# Designing a minibinder against an Alistipes HEPN nuclease

A phenylalanine on one of the target's helices, with three binder side chains gathered around it, is the landmark of this site. The target is a HEPN family nuclease from Alistipes, possibly a single domain of it, and the starting binder is a 70-residue pair of helices.

Target sequence: MKEAKDIVFIKNTLEVLKQYDQFKGELGQSYARTLFINACIGLLFIPRSNSIYDKLPDEIVSKEKWGIDADDIKICTPKRTVKQVARHLRNSIGHNCFEYDCPLCVSKPIEKISFKDLSPNSQLTFQATLKFKDFSCFVLKIANFAMEN

Starting binder: NNDDDDEEKLYDELKKAEDNLMEALAELKKARAIVKKKGATKKDRKAYRKAIKKAKKAAKKLDKVLNQLF

In silico complex, binder last:
Amino acid sequence: MKEAKDIVFIKNTLEVLKQYDQFKGELGQSYARTLFINACIGLLFIPRSNSIYDKLPDEIVSKEKWGIDADDIKICTPKRTVKQVARHLRNSIGHNCFEYDCPLCVSKPIEKISFKDLSPNSQLTFQATLKFKDFSCFVLKIANFAMEN
Amino acid sequence: NNDDDDEEKLYDELKKAEDNLMEALAELKKARAIVKKKGATKKDRKAYRKAIKKAKKAAKKLDKVLNQLF
């Protein structure tokens, strides 16, 4: 029931992003920056079903397959796997422990997004500063994985 | 006051905003195809600008709905 609603949300959001991208010239860079970022964050945070995250592979992230170079992640407990990185990113978003800078020039893209995650005893369990391009690629690959599995 | 009702209302609001943007983008696609043809009229260019404005408004609404969830 909740998983079905999560899948509908993911499917609809992916389609919106696909269609929107065809018109970014008309709609302006500021709309592309703002909506795309919030949709990527939403794709990680809004789905609440544990089965989506539990099914992710426990293989080390790679830029070629998942969009993120494992070496760009400073800390990831216990390992820099797809499953663990996705969980840490979602936790970081849920605890409002992420940030990005919007350049003053609205035509310039947001370049980087930073995340932290802490254990219940306030120990740093995740730390990464990712190119936004890499973060968004990872999110879209996770979203597509959820649709297929 | 009901968590299930609040969650369903949230997903309904998201779907509505996403559907509205998809409709606006479909209209914009049509208007763009028309203005790209030779002989596009002043009326055609006005419709194109209107479709852009409508899509921007729908995109803003969706962005706002997404932000409410963070």

All structures and binding effects here are computed estimates that experiments would have to confirm. Each step mutates the current lead, the best design so far, which changes only when a variant beats it. Mutations are always in the binder, and three-letter names are target residues unless marked otherwise.

## Step 1

Can you tell whether glutamate 8 to serine, alanine 59 to leucine and leucine 62 to alanine improve or worsen binding?

Result: They greatly worsen predicted binding. Leucine 59 reaches Tyr20, Leu27 and Leu35, and serine 8 hydrogen-bonds to Lys5, but position 62 loses Leu35. That lost packing, or crowding at 59, may outweigh the gains.

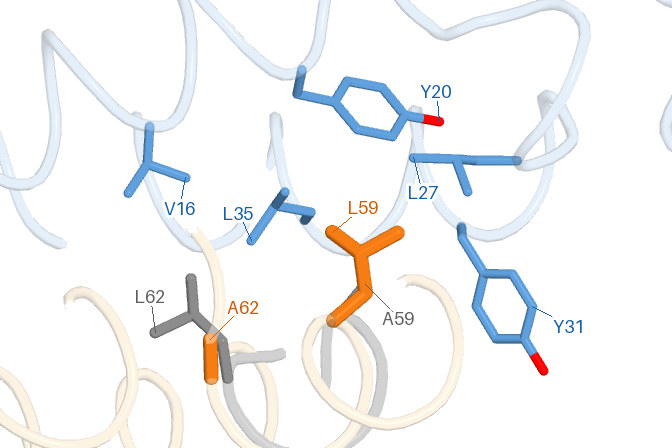
Alanine 59 to leucine and leucine 62 to alanine near Tyr20, Leu27 and Leu35, with old side chains gray, new ones orange and target residues blue. Only one of the repeated predictions is pictured each time, with dashes for its possible hydrogen bonds; the description keeps to bonds found in a majority of the models.

## Step 2

Do glutamate 7 to phenylalanine, tyrosine 11 to leucine, lysine 15 to isoleucine and alanine 26 to glycine help or hurt?

Result: Neither, by prediction. Position 7 trades its Lys2 salt bridge for packing on Ile46 and Arg48, and isoleucine 15 finds Val8 and Phe9. Position 11 loses its hydrogen bonds to Asp6 and the Ile46 backbone, perhaps cancelling the benefit.

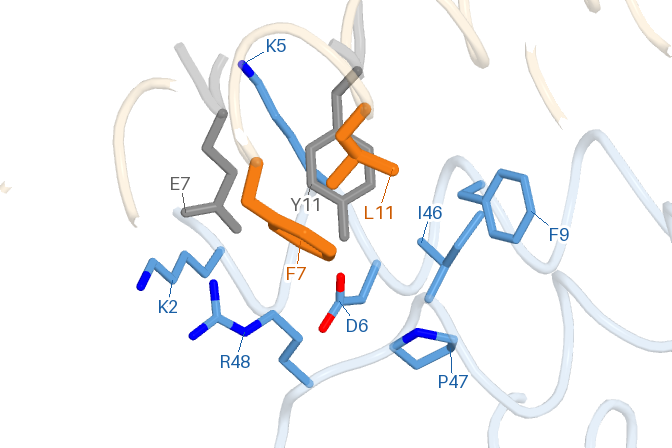
Tyrosine 11 to leucine and glutamate 7 to phenylalanine near Lys2, Asp6, Phe9 and Ile46.

## Step 3

Do glutamate 18 to glutamine, aspartate 63 to asparagine, leucine 66 to tyrosine and asparagine 67 to glycine compromise binding?

Result: No, the variant is predicted to match the current lead. The amides at 18 and 63 preserve hydrogen bonds to Thr13 and Asn38, which need no charge. Tyrosine 66 adds Ile46 to its contacts without evident reward.

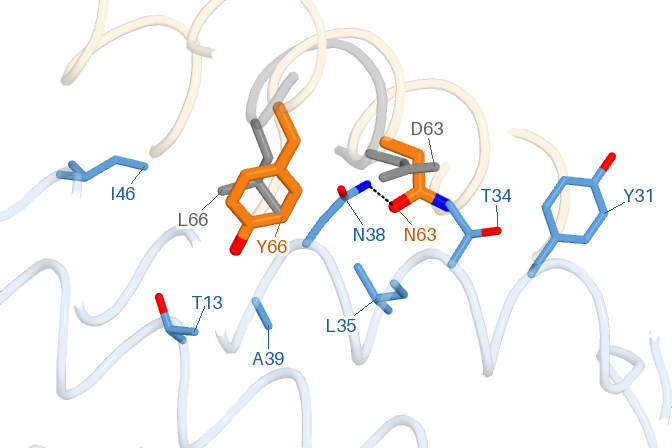
Leucine 66 to tyrosine and aspartate 63 to asparagine near Leu35, Asn38 and Ile46.

## Step 4

Is binding improved or worsened by tyrosine 11 to glutamine, lysine 15 to isoleucine, methionine 22 to leucine and leucine 66 to tyrosine?

Result: Predicted binding improves, and all four mutations enter the current lead. Glutamine 11 keeps the Asp6 hydrogen bond with less bulk. Isoleucine 15 rests on Lys5, Val8 and Phe9, a largely nonpolar patch that lysine did not cover. Leucine 22 retains methionine's contacts, while tyrosine 66 keeps Asn38 but loses Ala39. Binder Asp4 now pairs with Arg48, and binder Glu8 and Asp12 with Lys5. The credit belongs to the combination.

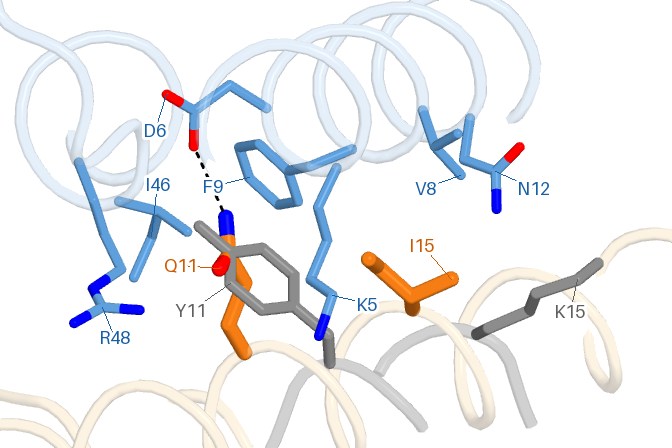
Tyrosine 11 to glutamine and lysine 15 to isoleucine near Lys5, Asp6, Val8 and Phe9.

## Step 5

Do glutamine 11 to glutamate, glutamate 18 to glutamine, aspartate 19 to lysine and leucine 25 to tryptophan help or hurt?

Result: Neither, in the model. Tryptophan extends leucine's contacts with Gln19 and Phe23 to Val16, Tyr20, Leu27 and Leu35. Possibly offsetting this, glutamate 11 puts a negative charge beside Asp6, and position 19 loses its Asn12 hydrogen bond.

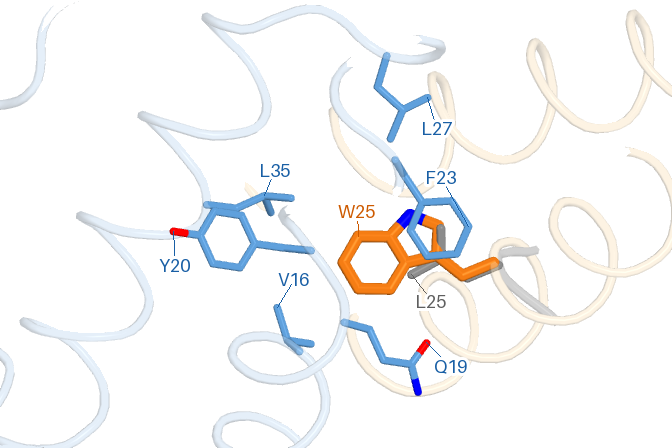
Leucine 25 to tryptophan among Val16, Tyr20, Phe23 and Leu27.

## Step 6

Do isoleucine 15 to lysine, alanine 55 to threonine, leucine 62 to valine and phenylalanine 70 to valine compromise binding?

Result: Yes, predicted binding falls. Lysine 15 gives up the packing on Lys5, Val8 and Phe9, valine 70 loses Asn38, and the binder's bonds to Asp6 and Arg48 disappear. Threonine 55 gains Leu27 and valine 62 keeps Leu35, apparently too little compensation.

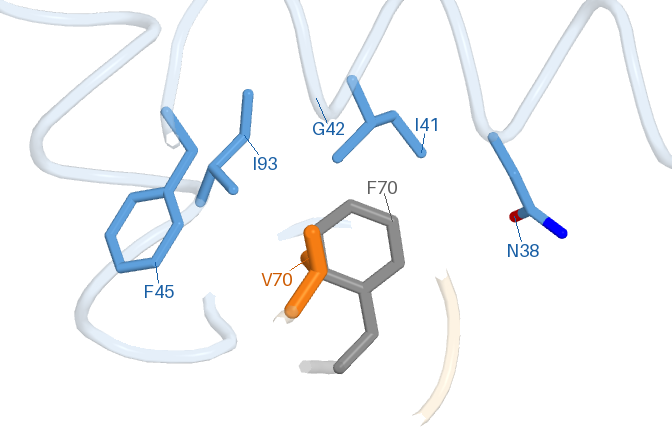
Phenylalanine 70 to valine near Asn38, Ile41 and Phe45.

## Step 7

Would you expect aspartate 4 to glutamate, lysine 56 to glutamine and aspartate 63 to asparagine to improve or worsen binding?

Result: Neither; the prediction looks neutral. The longer acid still pairs with Arg48, and asparagine 63 still bonds to Asn38 while adding contact with Thr34 and Leu35. Glutamine 56 gains a hydrogen bond to the Glu26 backbone, with no net benefit.

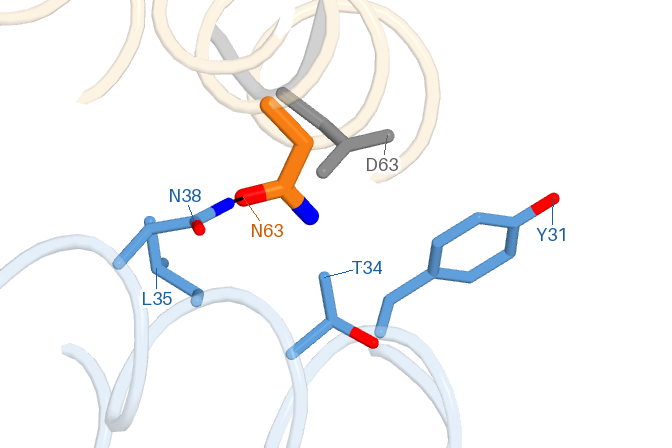
Aspartate 63 to asparagine beside Thr34, Leu35 and Asn38.

## Step 8

Do aspartate 3 to serine, glutamate 18 to glutamine, lysine 30 to valine and aspartate 63 to asparagine help or hurt?

Result: Neither, as computed. Positions 3 and 30 have no lasting contact with the target, and both amides again preserve the hydrogen bonds of the acids they replace.

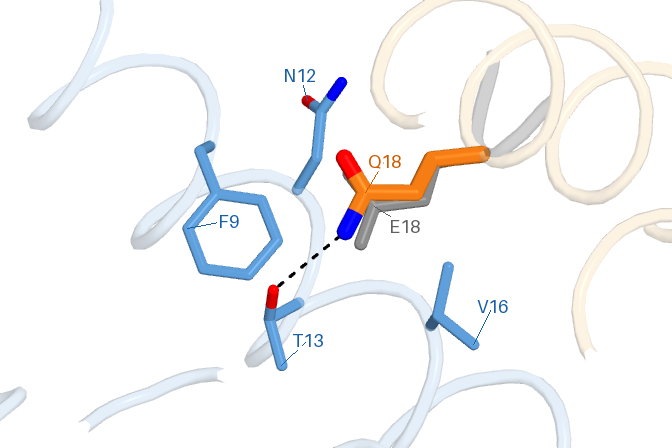
Glutamate 18 to glutamine beside Phe9, Asn12 and Thr13.

## Step 9

Is binding compromised by arginine 32 to phenylalanine, lysine 56 to methionine, leucine 62 to valine and leucine 69 to tyrosine?

Result: No, it is predicted to hold level. Position 32 keeps Phe23 but loses its Glu26 salt bridge and Gln22 backbone hydrogen bond. Position 69 leaves Ile46, position 62 loosens from Leu35, and methionine 56 adds Tyr31. The contacts do not explain this tolerance.

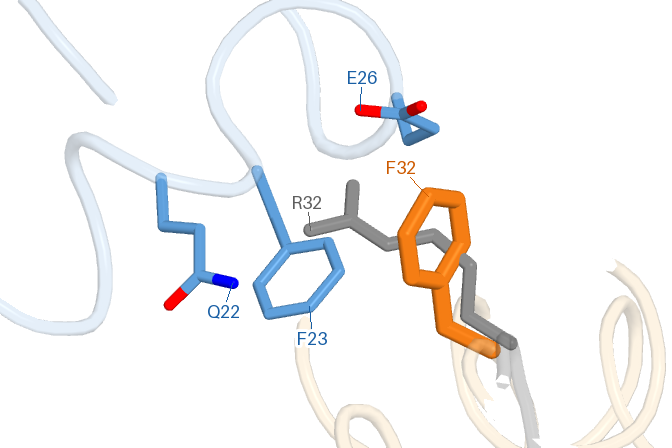
Arginine 32 to phenylalanine beside Gln22, Phe23 and Glu26.

## Step 10

Do arginine 32 to leucine, isoleucine 52 to arginine and lysine 60 to phenylalanine improve or worsen binding?

Result: They worsen it in the model. Phenylalanine 60 stays on Tyr31, but Glu26 loses its salt bridge and its packing with binder positions 32, 48 and 52, gaining only a backbone hydrogen bond from arginine 52. Since step 9 tolerates losing arginine 32, the wider unpacking of Glu26 is a likelier cause. The Arg48 salt bridge also goes.

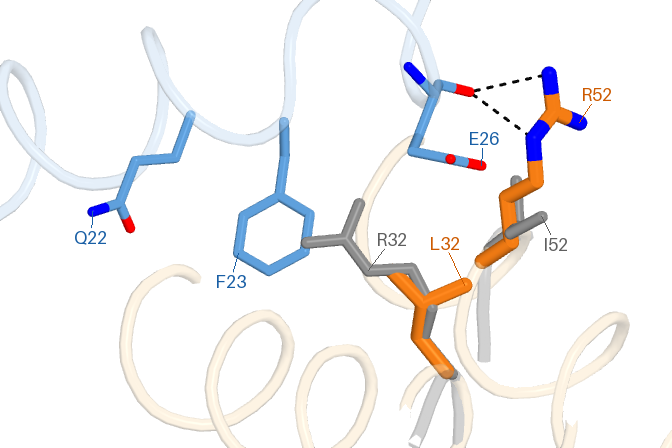
Arginine 32 to leucine and isoleucine 52 to arginine around Phe23 and Glu26.

## Step 11

Do glutamate 7 to glutamine, leucine 21 to glutamate, arginine 32 to alanine and phenylalanine 70 to tryptophan help or hurt?

Result: Neither, according to the prediction. Glutamine 7 hydrogen-bonds to the backbone of Phe45 and Ile46, and tryptophan 70 to Asn38. These may balance the weakened Val16 contact at 21 and the loss of arginine's bonds at 32.

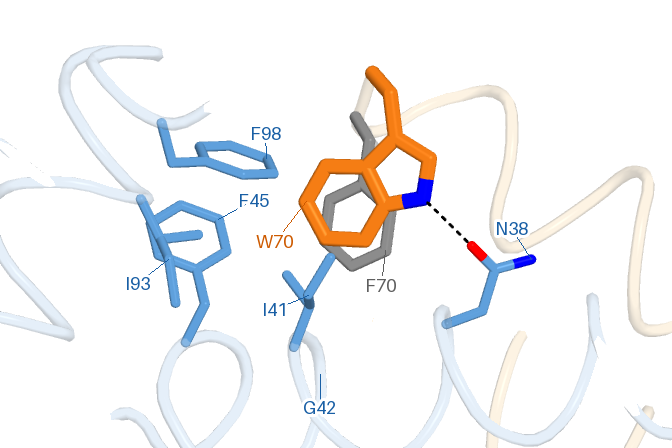
Phenylalanine 70 to tryptophan near Asn38, Ile41 and Phe98.

## Step 12

Do glutamine 11 to phenylalanine, isoleucine 15 to phenylalanine and tyrosine 66 to glycine compromise binding?

Result: Yes, the predicted loss is large. Despite their size, the rings touch less: position 11 keeps only Ile46 and position 15 only Val8, suggesting a poor fit. The Asp6 hydrogen bond and Arg48 salt bridge vanish. Glycine 66 hardly reaches Asn38 and may also weaken its helix.

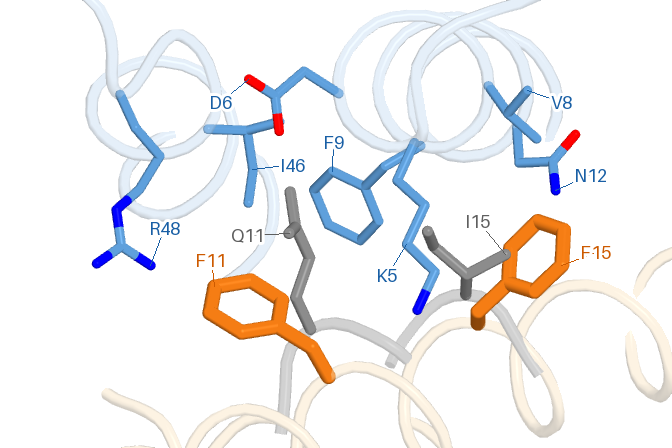
Glutamine 11 and isoleucine 15, each to phenylalanine, near Asp6, Val8, Phe9 and Ile46.

## Step 13

Can you tell whether aspartate 4 to glycine, leucine 21 to phenylalanine and lysine 60 to asparagine improve or worsen binding?

Result: They sharply worsen predicted binding. Glycine cannot pair with Arg48, and asparagine 60 only grazes Tyr31. Phenylalanine 21 reaches beyond Val16 to Leu27 and Leu35, but may crowd the interface in doing so.

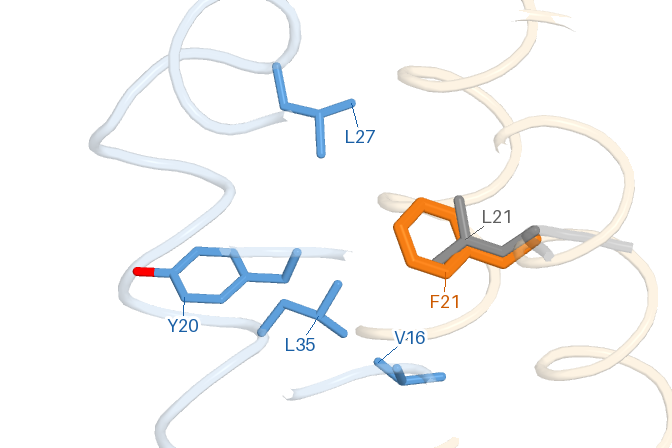
Leucine 21 to phenylalanine among Val16, Tyr20, Leu27 and Leu35.

## Step 14

Do glutamate 7 to leucine, glutamate 18 to glutamine and lysine 29 to arginine help or hurt?

Result: They are predicted to help, and all three join the current lead. Where glutamate only brushed Arg48, leucine 7 nestles against it and the nonpolar Phe45 and Ile46. Arginine 29 stays on Phe23 and adds a hydrogen bond to Gln22. Glutamine 18 keeps its Thr13 bond and has so far appeared only in neutral variants, so the other two are likelier contributors.

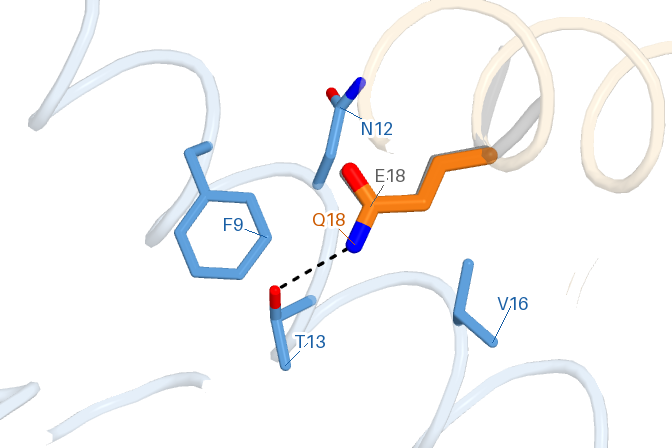
Glutamate 18 to glutamine beside Asn12, Thr13 and Val16.

## Step 15

Do aspartate 4 to asparagine, aspartate 12 to lysine, glutamine 18 to leucine and leucine 21 to proline compromise binding?

Result: Yes, severely, by prediction. Position 4 loses salt bridges to Lys2 and Arg48, and lysine 12 turns attraction to Lys5 into repulsion. Leucine 18 cannot hydrogen-bond to Thr13, while proline, though still touching Val16, probably distorts the first helix. Any of these could contribute.

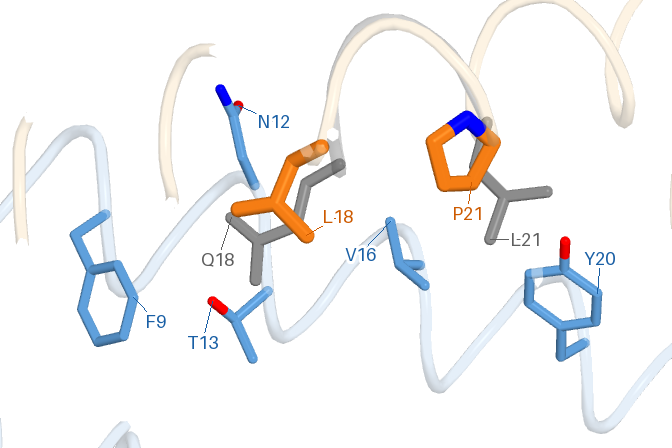
Glutamine 18 to leucine and leucine 21 to proline near Thr13, Val16 and Tyr20.

## Step 16

Is binding improved or worsened by leucine 7 to arginine, tyrosine 48 to phenylalanine, alanine 59 to serine and phenylalanine 70 to tyrosine?

Result: Neither; it looks neutral in the model. Arginine 7 loses Phe45 and approaches the like-charged Arg90, but hydrogen-bonds to the Pro47 backbone. Position 48 loses a hydrogen bond to Glu26 while position 70 gains one to Asn38. These exchanges may cancel.

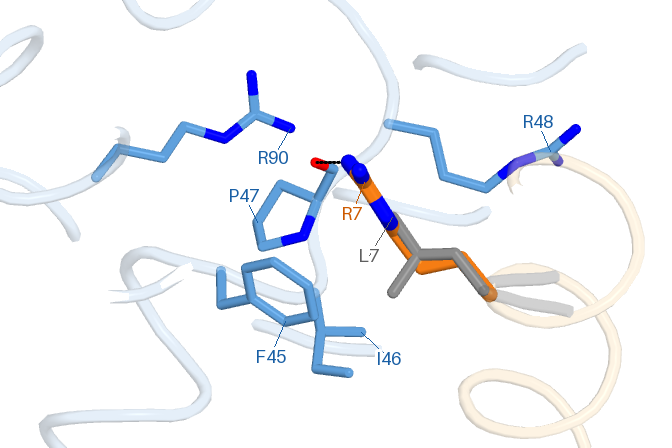
Leucine 7 to arginine near Phe45, Pro47, Arg48 and Arg90.

## Step 17

Do lysine 38 to glycine, alanine 55 to serine and lysine 60 to methionine help or hurt?

Result: Neither, as modelled. Position 38 lies in a loop without target contacts, and position 55 only skims Leu27 either way. Methionine 60 loosens from Tyr31, suggesting that this contact alone matters little.

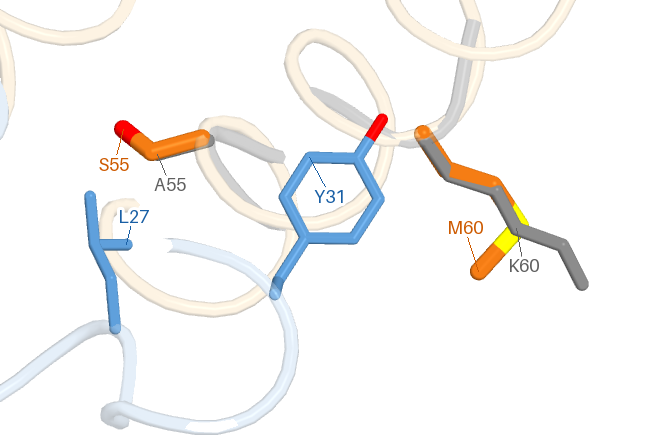
Lysine 60 to methionine and alanine 55 to serine near Leu27 and Tyr31.

## Step 18

Do aspartate 4 to glutamate, leucine 25 to methionine, lysine 56 to glutamine and aspartate 63 to asparagine compromise binding?

Result: No, predicted binding matches the current lead. Both salt bridges at 4 survive, and positions 56 and 63 behave as in step 7. Methionine 25 adds Tyr20 and Leu27 but, like tryptophan earlier, brings its variant no advantage.

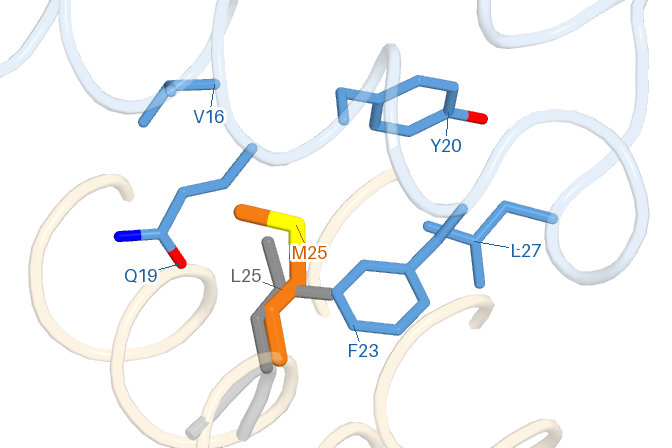
Leucine 25 to methionine among Gln19, Tyr20, Phe23 and Leu27.

## What this target wants

The best design comes from step 14 and carries the seven mutations of steps 4 and 14. It is predicted to bind far better than the start, with a confidently modelled interface.

Final binder: NNDDDDLEKLQDELIKAQDNLLEALAELRKARAIVKKKGATKKDRKAYRKAIKKAKKAAKKLDKVYNQLF

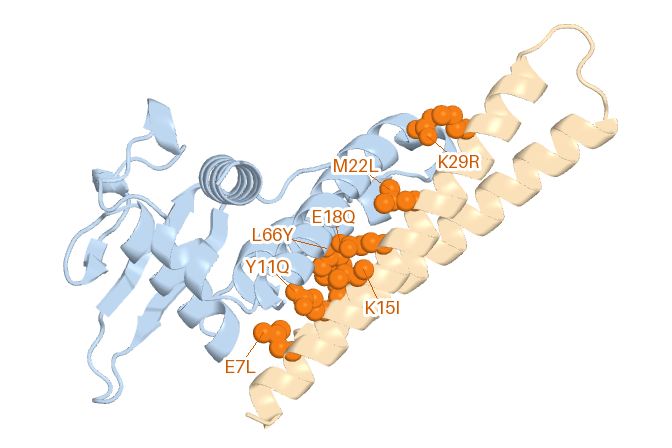
The final complex, with the target pale blue, the binder pale orange and side chains that differ from the start as orange spheres.

The predictions favor acids at binder positions 4, 8 and 12, facing Lys2, Lys5 and Arg48. Either acid serves at 4, and every decline after step 4 includes loss of its Arg48 salt bridge. Nearby, they favor leucine at 7 against Phe45 and Ile46, glutamine at 11 for Asp6, and isoleucine at 15 over Val8 and Phe9.

Further along the first helix, the favored pattern is a hydrogen-bonding partner for Thr13 at 18, leucines at 21, 22 and 25 along Val16, Gln19 and Phe23, and arginine at 29 for Gln22 and Phe23. On the second helix, it is packing against Glu26 from 48 and 52, leucine at 62 on Leu35, aspartate or asparagine at 63 for Asn38, and aromatic rings at 66 and 70 near Asn38 and Ile41. Positions 32 and 56 tolerate change.

Because mutations come in groups, the warnings are inferences. The predictions disfavor removing or reversing the charges at 4 and 12, phenylalanines at 11 and 15, phenylalanine or proline at 21, and stripping the side chains from 62 or 66. Extra contacts from a larger residue do not, by themselves, mean better predicted binding.